Minibinder design against chorismate mutase from Photobacterium damselae

The target was chorismate mutase from the bacterium Photobacterium damselae, an enzyme that converts chorismate to prephenate on the route to phenylalanine and tyrosine. The modelled chain may be only one domain of the protein.

Target sequence: MGNIILIFLLSAVTWPSHADELSNKIFNKINERMSLMPDVAIYKANNNLPIEDLEREALILKVSTSISEKRGLDVKSYQIFLGSLISSAKTIQYRVRAESASNKKDRLIARDLKAMVRPELLRLGDEINKDIYEYLRSGRNFSDCQYEYFKQIVTNPYLKESDKTVIFEALKQVRLKA

The site combined a greasy strip with a good deal of charge. The target's L59, I60, V63, I67 and L122 supplied the apolar surface. Around them lay the basic residues R56, K62, K70, R71, K114 and R118, the acidic D53 and D126, and a loop containing N47, N48 and L49.

The binder was a 68-residue minibinder that met this site with two helices. In the starting model, the first helix did most of the work: its L19 and I22 sat against the greasy strip, while D24, E27 and E28 faced the basic residues. The second helix added L59, D60 and L63.

Starting design: DDDDDEEDEATISMAMGLLMAIEDLGEEIRARRRHRDDDDDDEEIEELEEQPAMLQRQLDRALKRLKQ

Here is the predicted structure of the unmutated complex.
Amino acid sequence: MGNIILIFLLSAVTWPSHADELSNKIFNKINERMSLMPDVAIYKANNNLPIEDLEREALILKVSTSISEKRGLDVKSYQIFLGSLISSAKTIQYRVRAESASNKKDRLIARDLKAMVRPELLRLGDEINKDIYEYLRSGRNFSDCQYEYFKQIVTNPYLKESDKTVIFEALKQVRLKA
Amino acid sequence: DDDDDEEDEATISMAMGLLMAIEDLGEEIRARRRHRDDDDDDEEIEELEEQPAMLQRQLDRALKRLKQ
């Protein structure tokens, strides 16, 4: 009758011994955020919208700065990290648009931008910020030994290894507020 | 002091929501400009274009509250 409990306990034993659950949680959320970028790219292509919108990117950074300062993150280092995420998100969108450029698929159906994609982007952006704060507050750091796990988790087919390196190097530099 | 964490998180959530609403509205306006086929669309677009300024003001107020 209690065999379900035993199965869950055995699943917990399979955790990687070098992986920190908290850092992998952050890596998974970064990957989830990137997985939404093809839907954004398809929406923009179908509506002839530019991928780059510097005014809105600046607004995203302004909001993130206020949140980071209030929570206790160093705003400059977090801005660099978030900038790397924004840049990588644009890279994914450009590569998706390049694949879609055969034009007969310009009207492909993306997931609902307003009902699904943007609410998830909002949740993930906030959770990544909060989780990084809690990770650093716990006395942990992001270091080179985690890069292999980062690459294994962040598997978006439109990101090259060099793109992932830029993100991870920026992540390593995020600090708590002094 | 201590319960300000809950109020701050509510303000953060509101700021994130306003950011997304501004982004959604801007893309809506651009999409309507591309698809406009009559004069009624022009008037709708002009009314929509005033809403981002209102949302921006609400966002600025939320961010100011976070600074205390």

All effects described here were computed from predicted structures and their binding interfaces; nothing was measured in a laboratory. Each trial was compared with the current lead, meaning the best design up to that point.

Trial 1 tested E to M at position 23, on the binder's first helix. The mutation was favored by the calculation and became the current lead. E23 had rested against the target's R56 and R118 without forming a salt bridge. M23 kept R56, gave up R118 and reached the target's I60. Apolar methionine probably suited I60 better, while the binder's D24 and E27 still offered negative charge to R118.

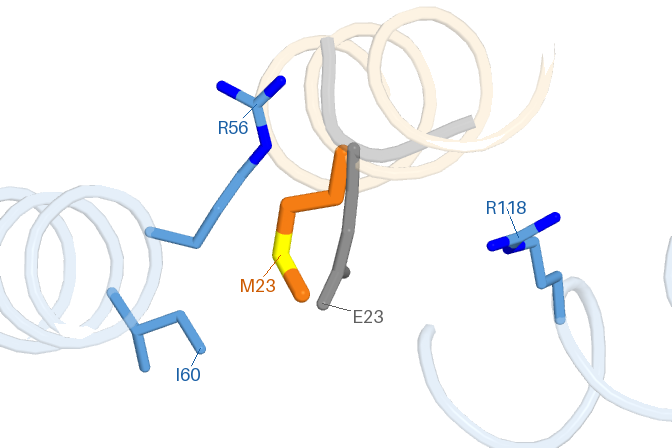
Close-up of E23M, with the old side chain in gray, the new one in orange and the target's R56, I60 and R118 in blue. Throughout, dashed lines are the polar contacts of just the one model drawn; the description keeps to bonds found in a majority of the models.

Trial 2 paired L to M at position 19 with L to V at position 66. The pair was predicted to weaken binding, so the current lead stayed. M19 touched the same target residues as before, L59, I60 and V63. On the second helix, V66 kept the target's K70 but lost S66, perhaps because valine is smaller. The binder's M20 also lost R118, and its L59 lost the target's L59. The two mutations could not be judged separately.

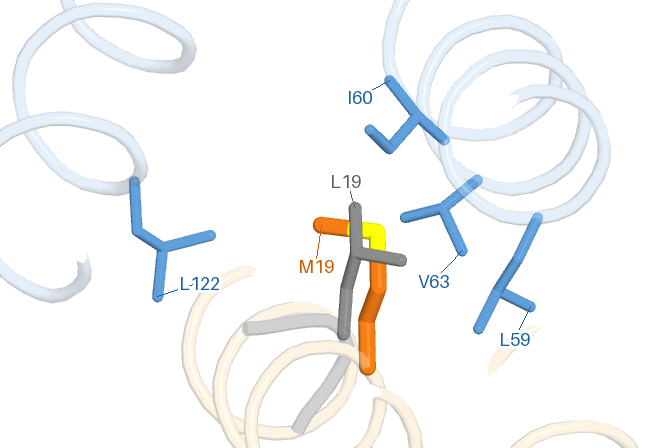
Close-up of L19M beside the target's L59, I60, V63 and L122.

Trial 3 tried I to V at position 22. It was disfavored by the calculation, and the current lead was kept. Both side chains lay against the target's L59, and the binder's R34 even picked up L49. The likeliest reason is size: valine is smaller than isoleucine and offers less apolar surface to L59.

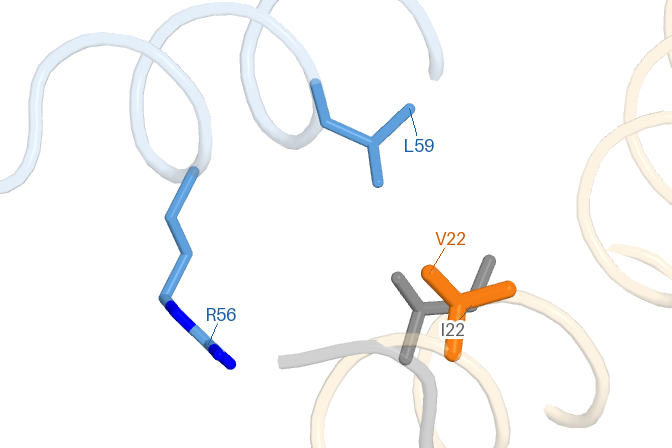
Close-up of I22V with the target's R56 and L59.

Trial 4 combined E to Q at position 28 with L to N at position 63. Predicted binding fell sharply, and the pair was dropped. E28 had formed a salt bridge with the target's K114, which neutral Q28 hardly met. L63 had covered the target's K62 and V63; N63 instead hydrogen-bonded to S66, which the binder's K67 also touched. Losing a charge pair and an apolar contact together probably outweighed the new polar ones, though neither mutation was tested alone.

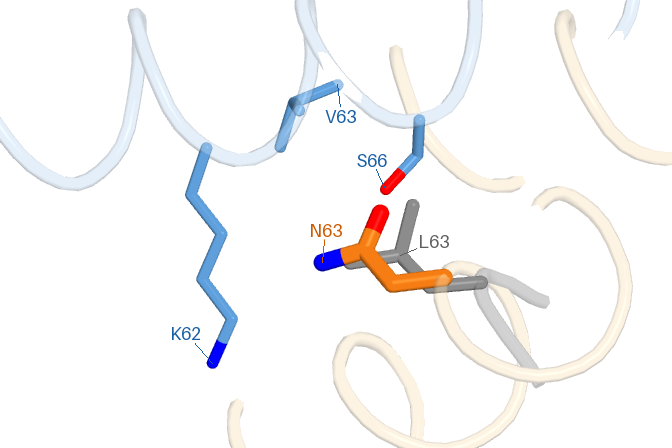
Close-up of L63N near the target's K62, V63 and S66.

Trial 5 changed R to N at position 34, near the end of the first helix. It was predicted to strengthen binding and was carried forward. The R34 side chain had hydrogen-bonded to the backbone of the target's N47 and lain against that residue. N34 hydrogen-bonded to the backbone of both N47 and N48. A short, uncharged polar side chain seems to have suited this stretch of exposed loop backbone.

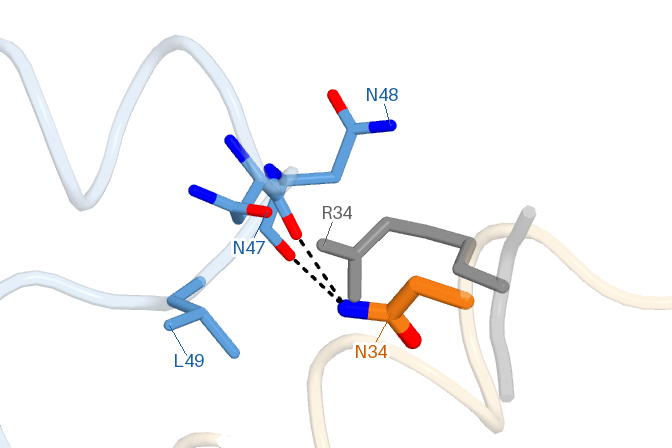
Close-up of R34N at the target's N47, N48 and L49.

Trial 6 joined M to L at position 16 with G to D at position 26. The calculation favored the pair, which became the current lead. L16 stayed against the target's I67 but exchanged L122 for D126. G26 had scarcely met the target's R56, whereas D26 formed a salt bridge with it. The added opposite charge may have helped, but the gain could not be assigned to either mutation.

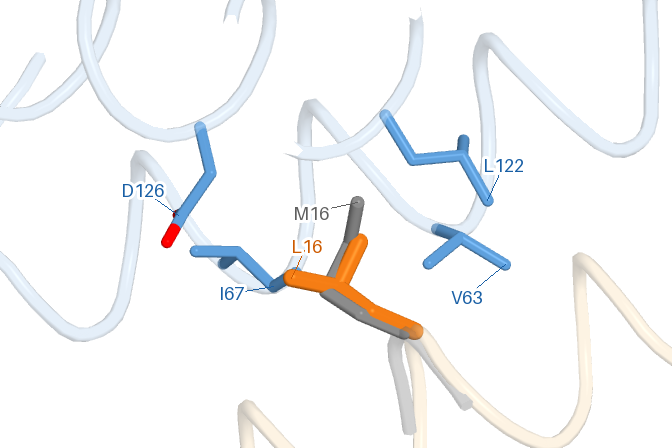
Close-up of M16L among the target's V63, I67, L122 and D126.

Trial 7 placed P at position 27 instead of E. This was disfavored by the calculation, and the current lead stood. E27 had contacted the target's Y43 and R56 and formed salt bridges with R56 and R118; P27 held no lasting contact. Nearby, E28 lost its salt bridge with K114, while A31 and N34 lost their contacts with N47. The backbone of D24 gained a hydrogen bond to K114. Proline brings no charge and fits poorly within a helix, which probably explains the drop.

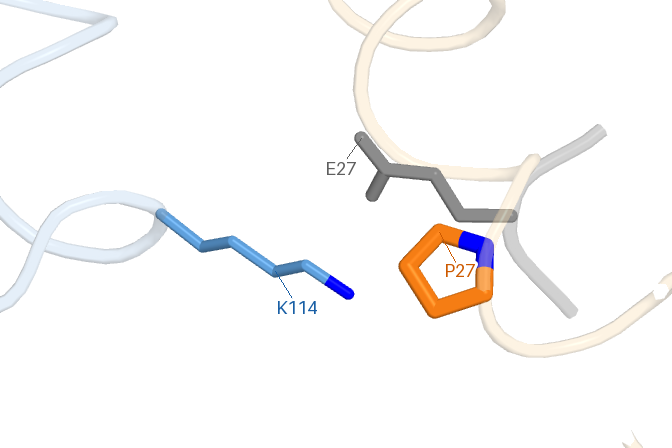
Close-up of E27P near the target's K114, with the old binder laid onto the new pose.

Trial 8 paired R to E at position 30 with N to Q at position 34. Predicted binding was about unchanged, so the pair was not adopted. E30 remained on the target's L49 but lost R30's salt bridge with D53, along with its awkward closeness to the like-charged R56. Q34 kept its hydrogen bond to the backbone of N48 but not that of N47. M23 gained a backbone hydrogen bond to R56, while A31 left N47. These gains and losses may have balanced.

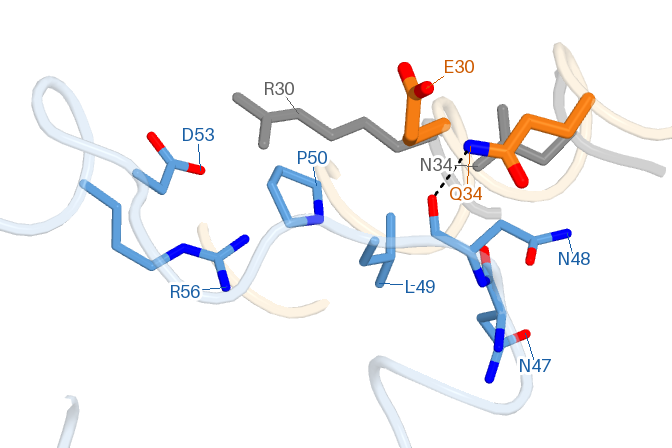
Close-up of R30E and N34Q with the target's N47, N48, L49, P50, D53 and R56.

Trial 9 tested M to Q at position 20. The calculation found no real difference, and the current lead remained. Q20 touched the same target residues as M20, namely R118, P119 and L122, and the binder's L19 gained L122. The two side chains are similar in length, which may be why this mixed surface tolerated either.

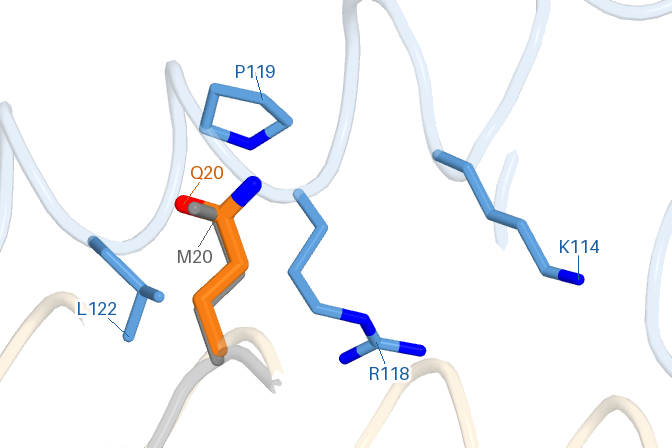
Close-up of M20Q beside the target's K114, R118, P119 and L122.

Trial 10 brought together L to D at position 66 and Q to E at position 68. The pair was strongly disfavored by the calculation and was set aside. L66 had made a backbone hydrogen bond to the target's K70, and Q68 had only grazed that residue; neither replacement held a stable contact. D8 also lost its salt bridge with K70, although L19 gained L122. Despite their charge, the new acids did not engage the basic K70, and the contacts do not fully account for so large a drop.

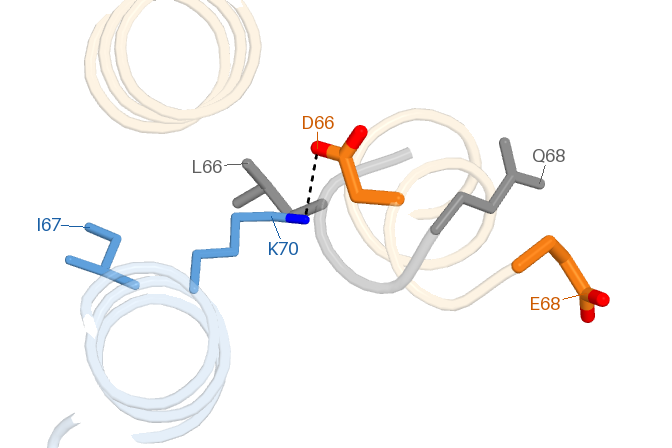
Close-up of L66D and Q68E near the target's I67 and K70.

Trial 11 combined L to I at position 19 with E to P at position 27. It was predicted to weaken binding greatly, and the current lead was retained. I19 kept the target's L59 and V63 but lost I60. P27 barely met Y43 and R56 and had no salt bridges. Contacts from L16 to I67, E28 to K114 and R30 to D53 also disappeared. Because E27P alone had caused a smaller drop from the same lead, L19I probably added a cost of its own.

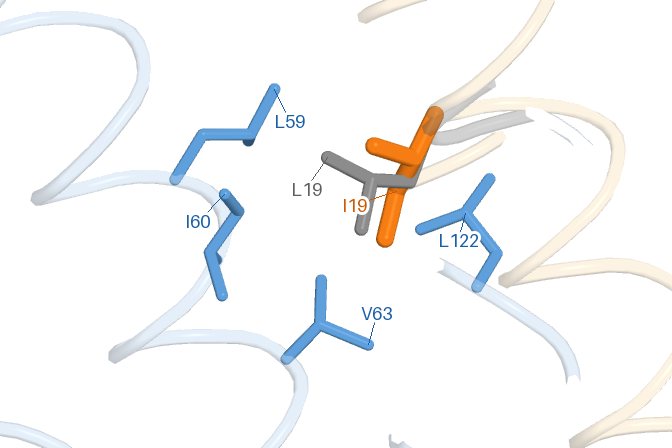
Close-up of L19I with the target's L59, I60, V63 and L122.

Trial 12 joined M to V at position 23 with L to P at position 66. The calculation disfavored the pair by a wide margin, leaving the current lead in place. V23 still touched the target's R56 and R118 but no longer reached I60, consistent with its smaller size. P66 lost the backbone hydrogen bond to K70. D8 also came away from K70 and L63 from K62, while L16 gained L122. The shares of the two mutations remained unknown.

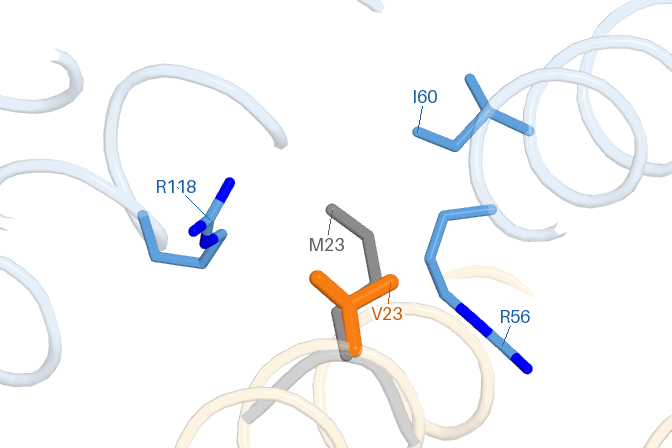
Close-up of M23V at the target's R56, I60 and R118.

Trial 13 paired L to F at position 59 with L to W at position 66, both on the second helix. Predicted binding dropped steeply, and the pair was rejected. L59 had rested on the target's L59 and V63, and L66 had made its backbone hydrogen bond to K70. The new model was too uncertain to read contacts from. Two bulky aromatic rings may simply have been too large here, but that is only a guess.

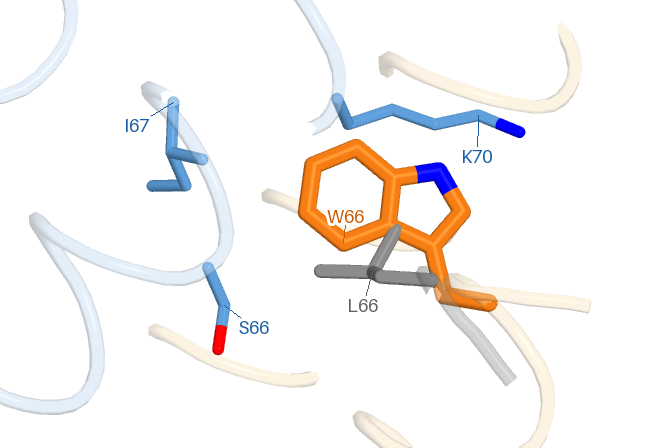
Close-up of L66W near the target's S66, I67 and K70.

Trial 14 returned to R to E at position 30, this time alone. It was scored as roughly neutral, and the current lead did not change. As before, E30 kept the target's L49, lost the salt bridge with D53 and removed the like-charge clash with R56. Those two charge effects may have cancelled. With trial 8 also neutral, N34Q appeared to matter little on that background.

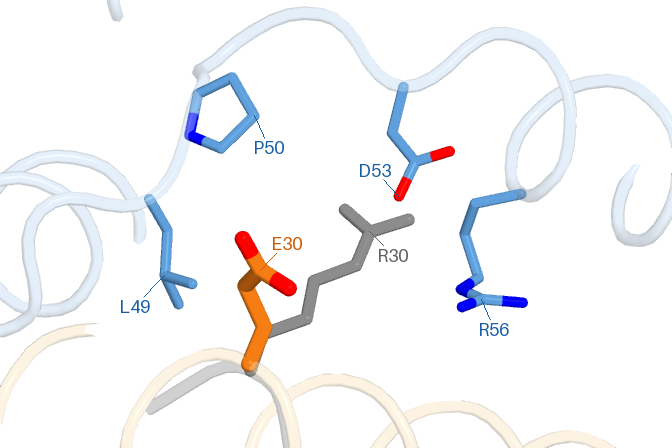
Close-up of R30E with the target's L49, P50, D53 and R56.

Trial 15 tested A to V at position 15. The mutation made little difference to predicted binding and was not carried forward. A15 had held no stable contact, whereas the larger V15 reached the target's V63. E9 gained a salt bridge with K130, and L66 a contact with S66. Against that, M23 lost R56, and the binder's L63 lost both K62 and V63. The new contacts were probably offset by those lost.

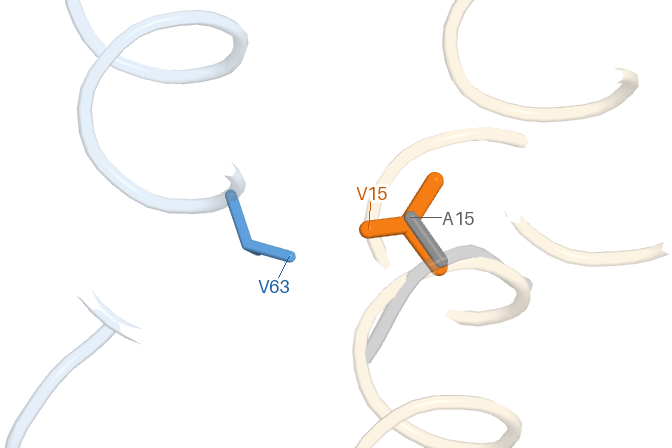
Close-up of A15V beside the target's V63.

Trial 16 combined E to D at position 27 with A to I at position 31. The pair was predicted to strengthen binding and became the current lead. D27 preserved the salt bridges with the target's R56 and R118, stayed on Y43 and added L49. I31 kept N47 and also reached L49, while M23 gained L122. Retained charge and a larger apolar side chain near L49 probably both suited the site, but their effects were not separated.

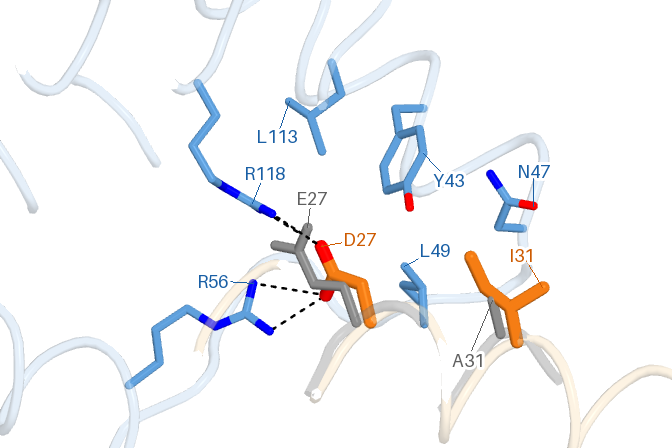
Close-up of E27D and A31I among the target's Y43, N47, L49, R56, L113 and R118.

Trial 17 tried D to A at position 8. The calculation rated it about level with the current lead, which was left as it was. A8 still touched the target's K70 but lost the salt bridge, and N34 lost its hydrogen bond to the backbone of N48. This charge pair at the edge of the site seemingly contributed little.

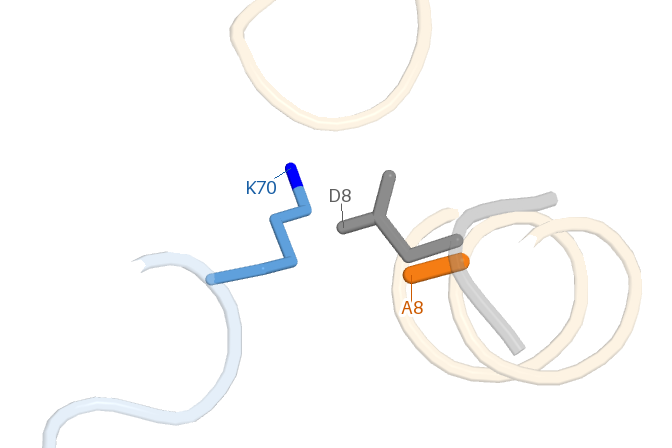
Close-up of D8A at the target's K70.

The best design overall was therefore the lead from trial 16, carrying E23M, R34N, M16L, G26D, E27D and A31I. It was predicted to bind far more strongly than the starting design, with a confidently modelled interface.

Final design: DDDDDEEDEATISMALGLLMAIMDLDDEIRIRRNHRDDDDDDEEIEELEEQPAMLQRQLDRALKRLKQ

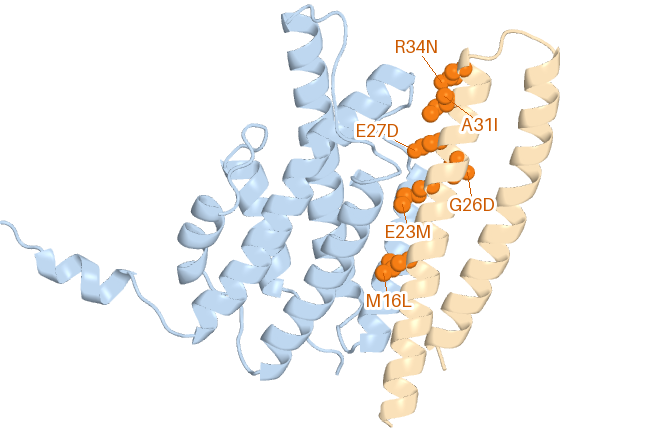
The whole final complex, with the target in pale blue, the binder in pale orange and the side chains that differ from the start as orange spheres.

Taken together, the predictions favor a binder whose first helix lays apolar side chains along the target's L59, I60, V63, I67 and L122. Position 22 wanted isoleucine rather than the smaller valine. Leucine looked best at 19, although both alternatives were tested alongside other mutations. Methionine at 23 was a clear gain over glutamate. Leucine at 16 and isoleucine at 31 came with gains, each as part of a pair.

The basic residues called for acids at particular places. Position 27 needed a negative charge facing R56 and R118: aspartate served well in its pair, and proline should be avoided there. E28 is worth keeping opposite K114, though its replacement was tested only together with L63N. D26 arrived in a favored pair, but its salt bridge with R56 was absent from the final model, so its value is uncertain. Not every charge mattered: losing the one at 8 or reversing the one at 30 changed little.

At the N47 and N48 loop, a short polar side chain at 34 was preferred to arginine, and glutamine seemed about as good as asparagine. Position 20 accepted either methionine or glutamine, and 15 either alanine or valine. On the second helix, the safest course is to keep leucine at 59, 63 and 66. Every design that replaced one of them did worse, though always with another mutation present, so the cost of each change is still unsettled.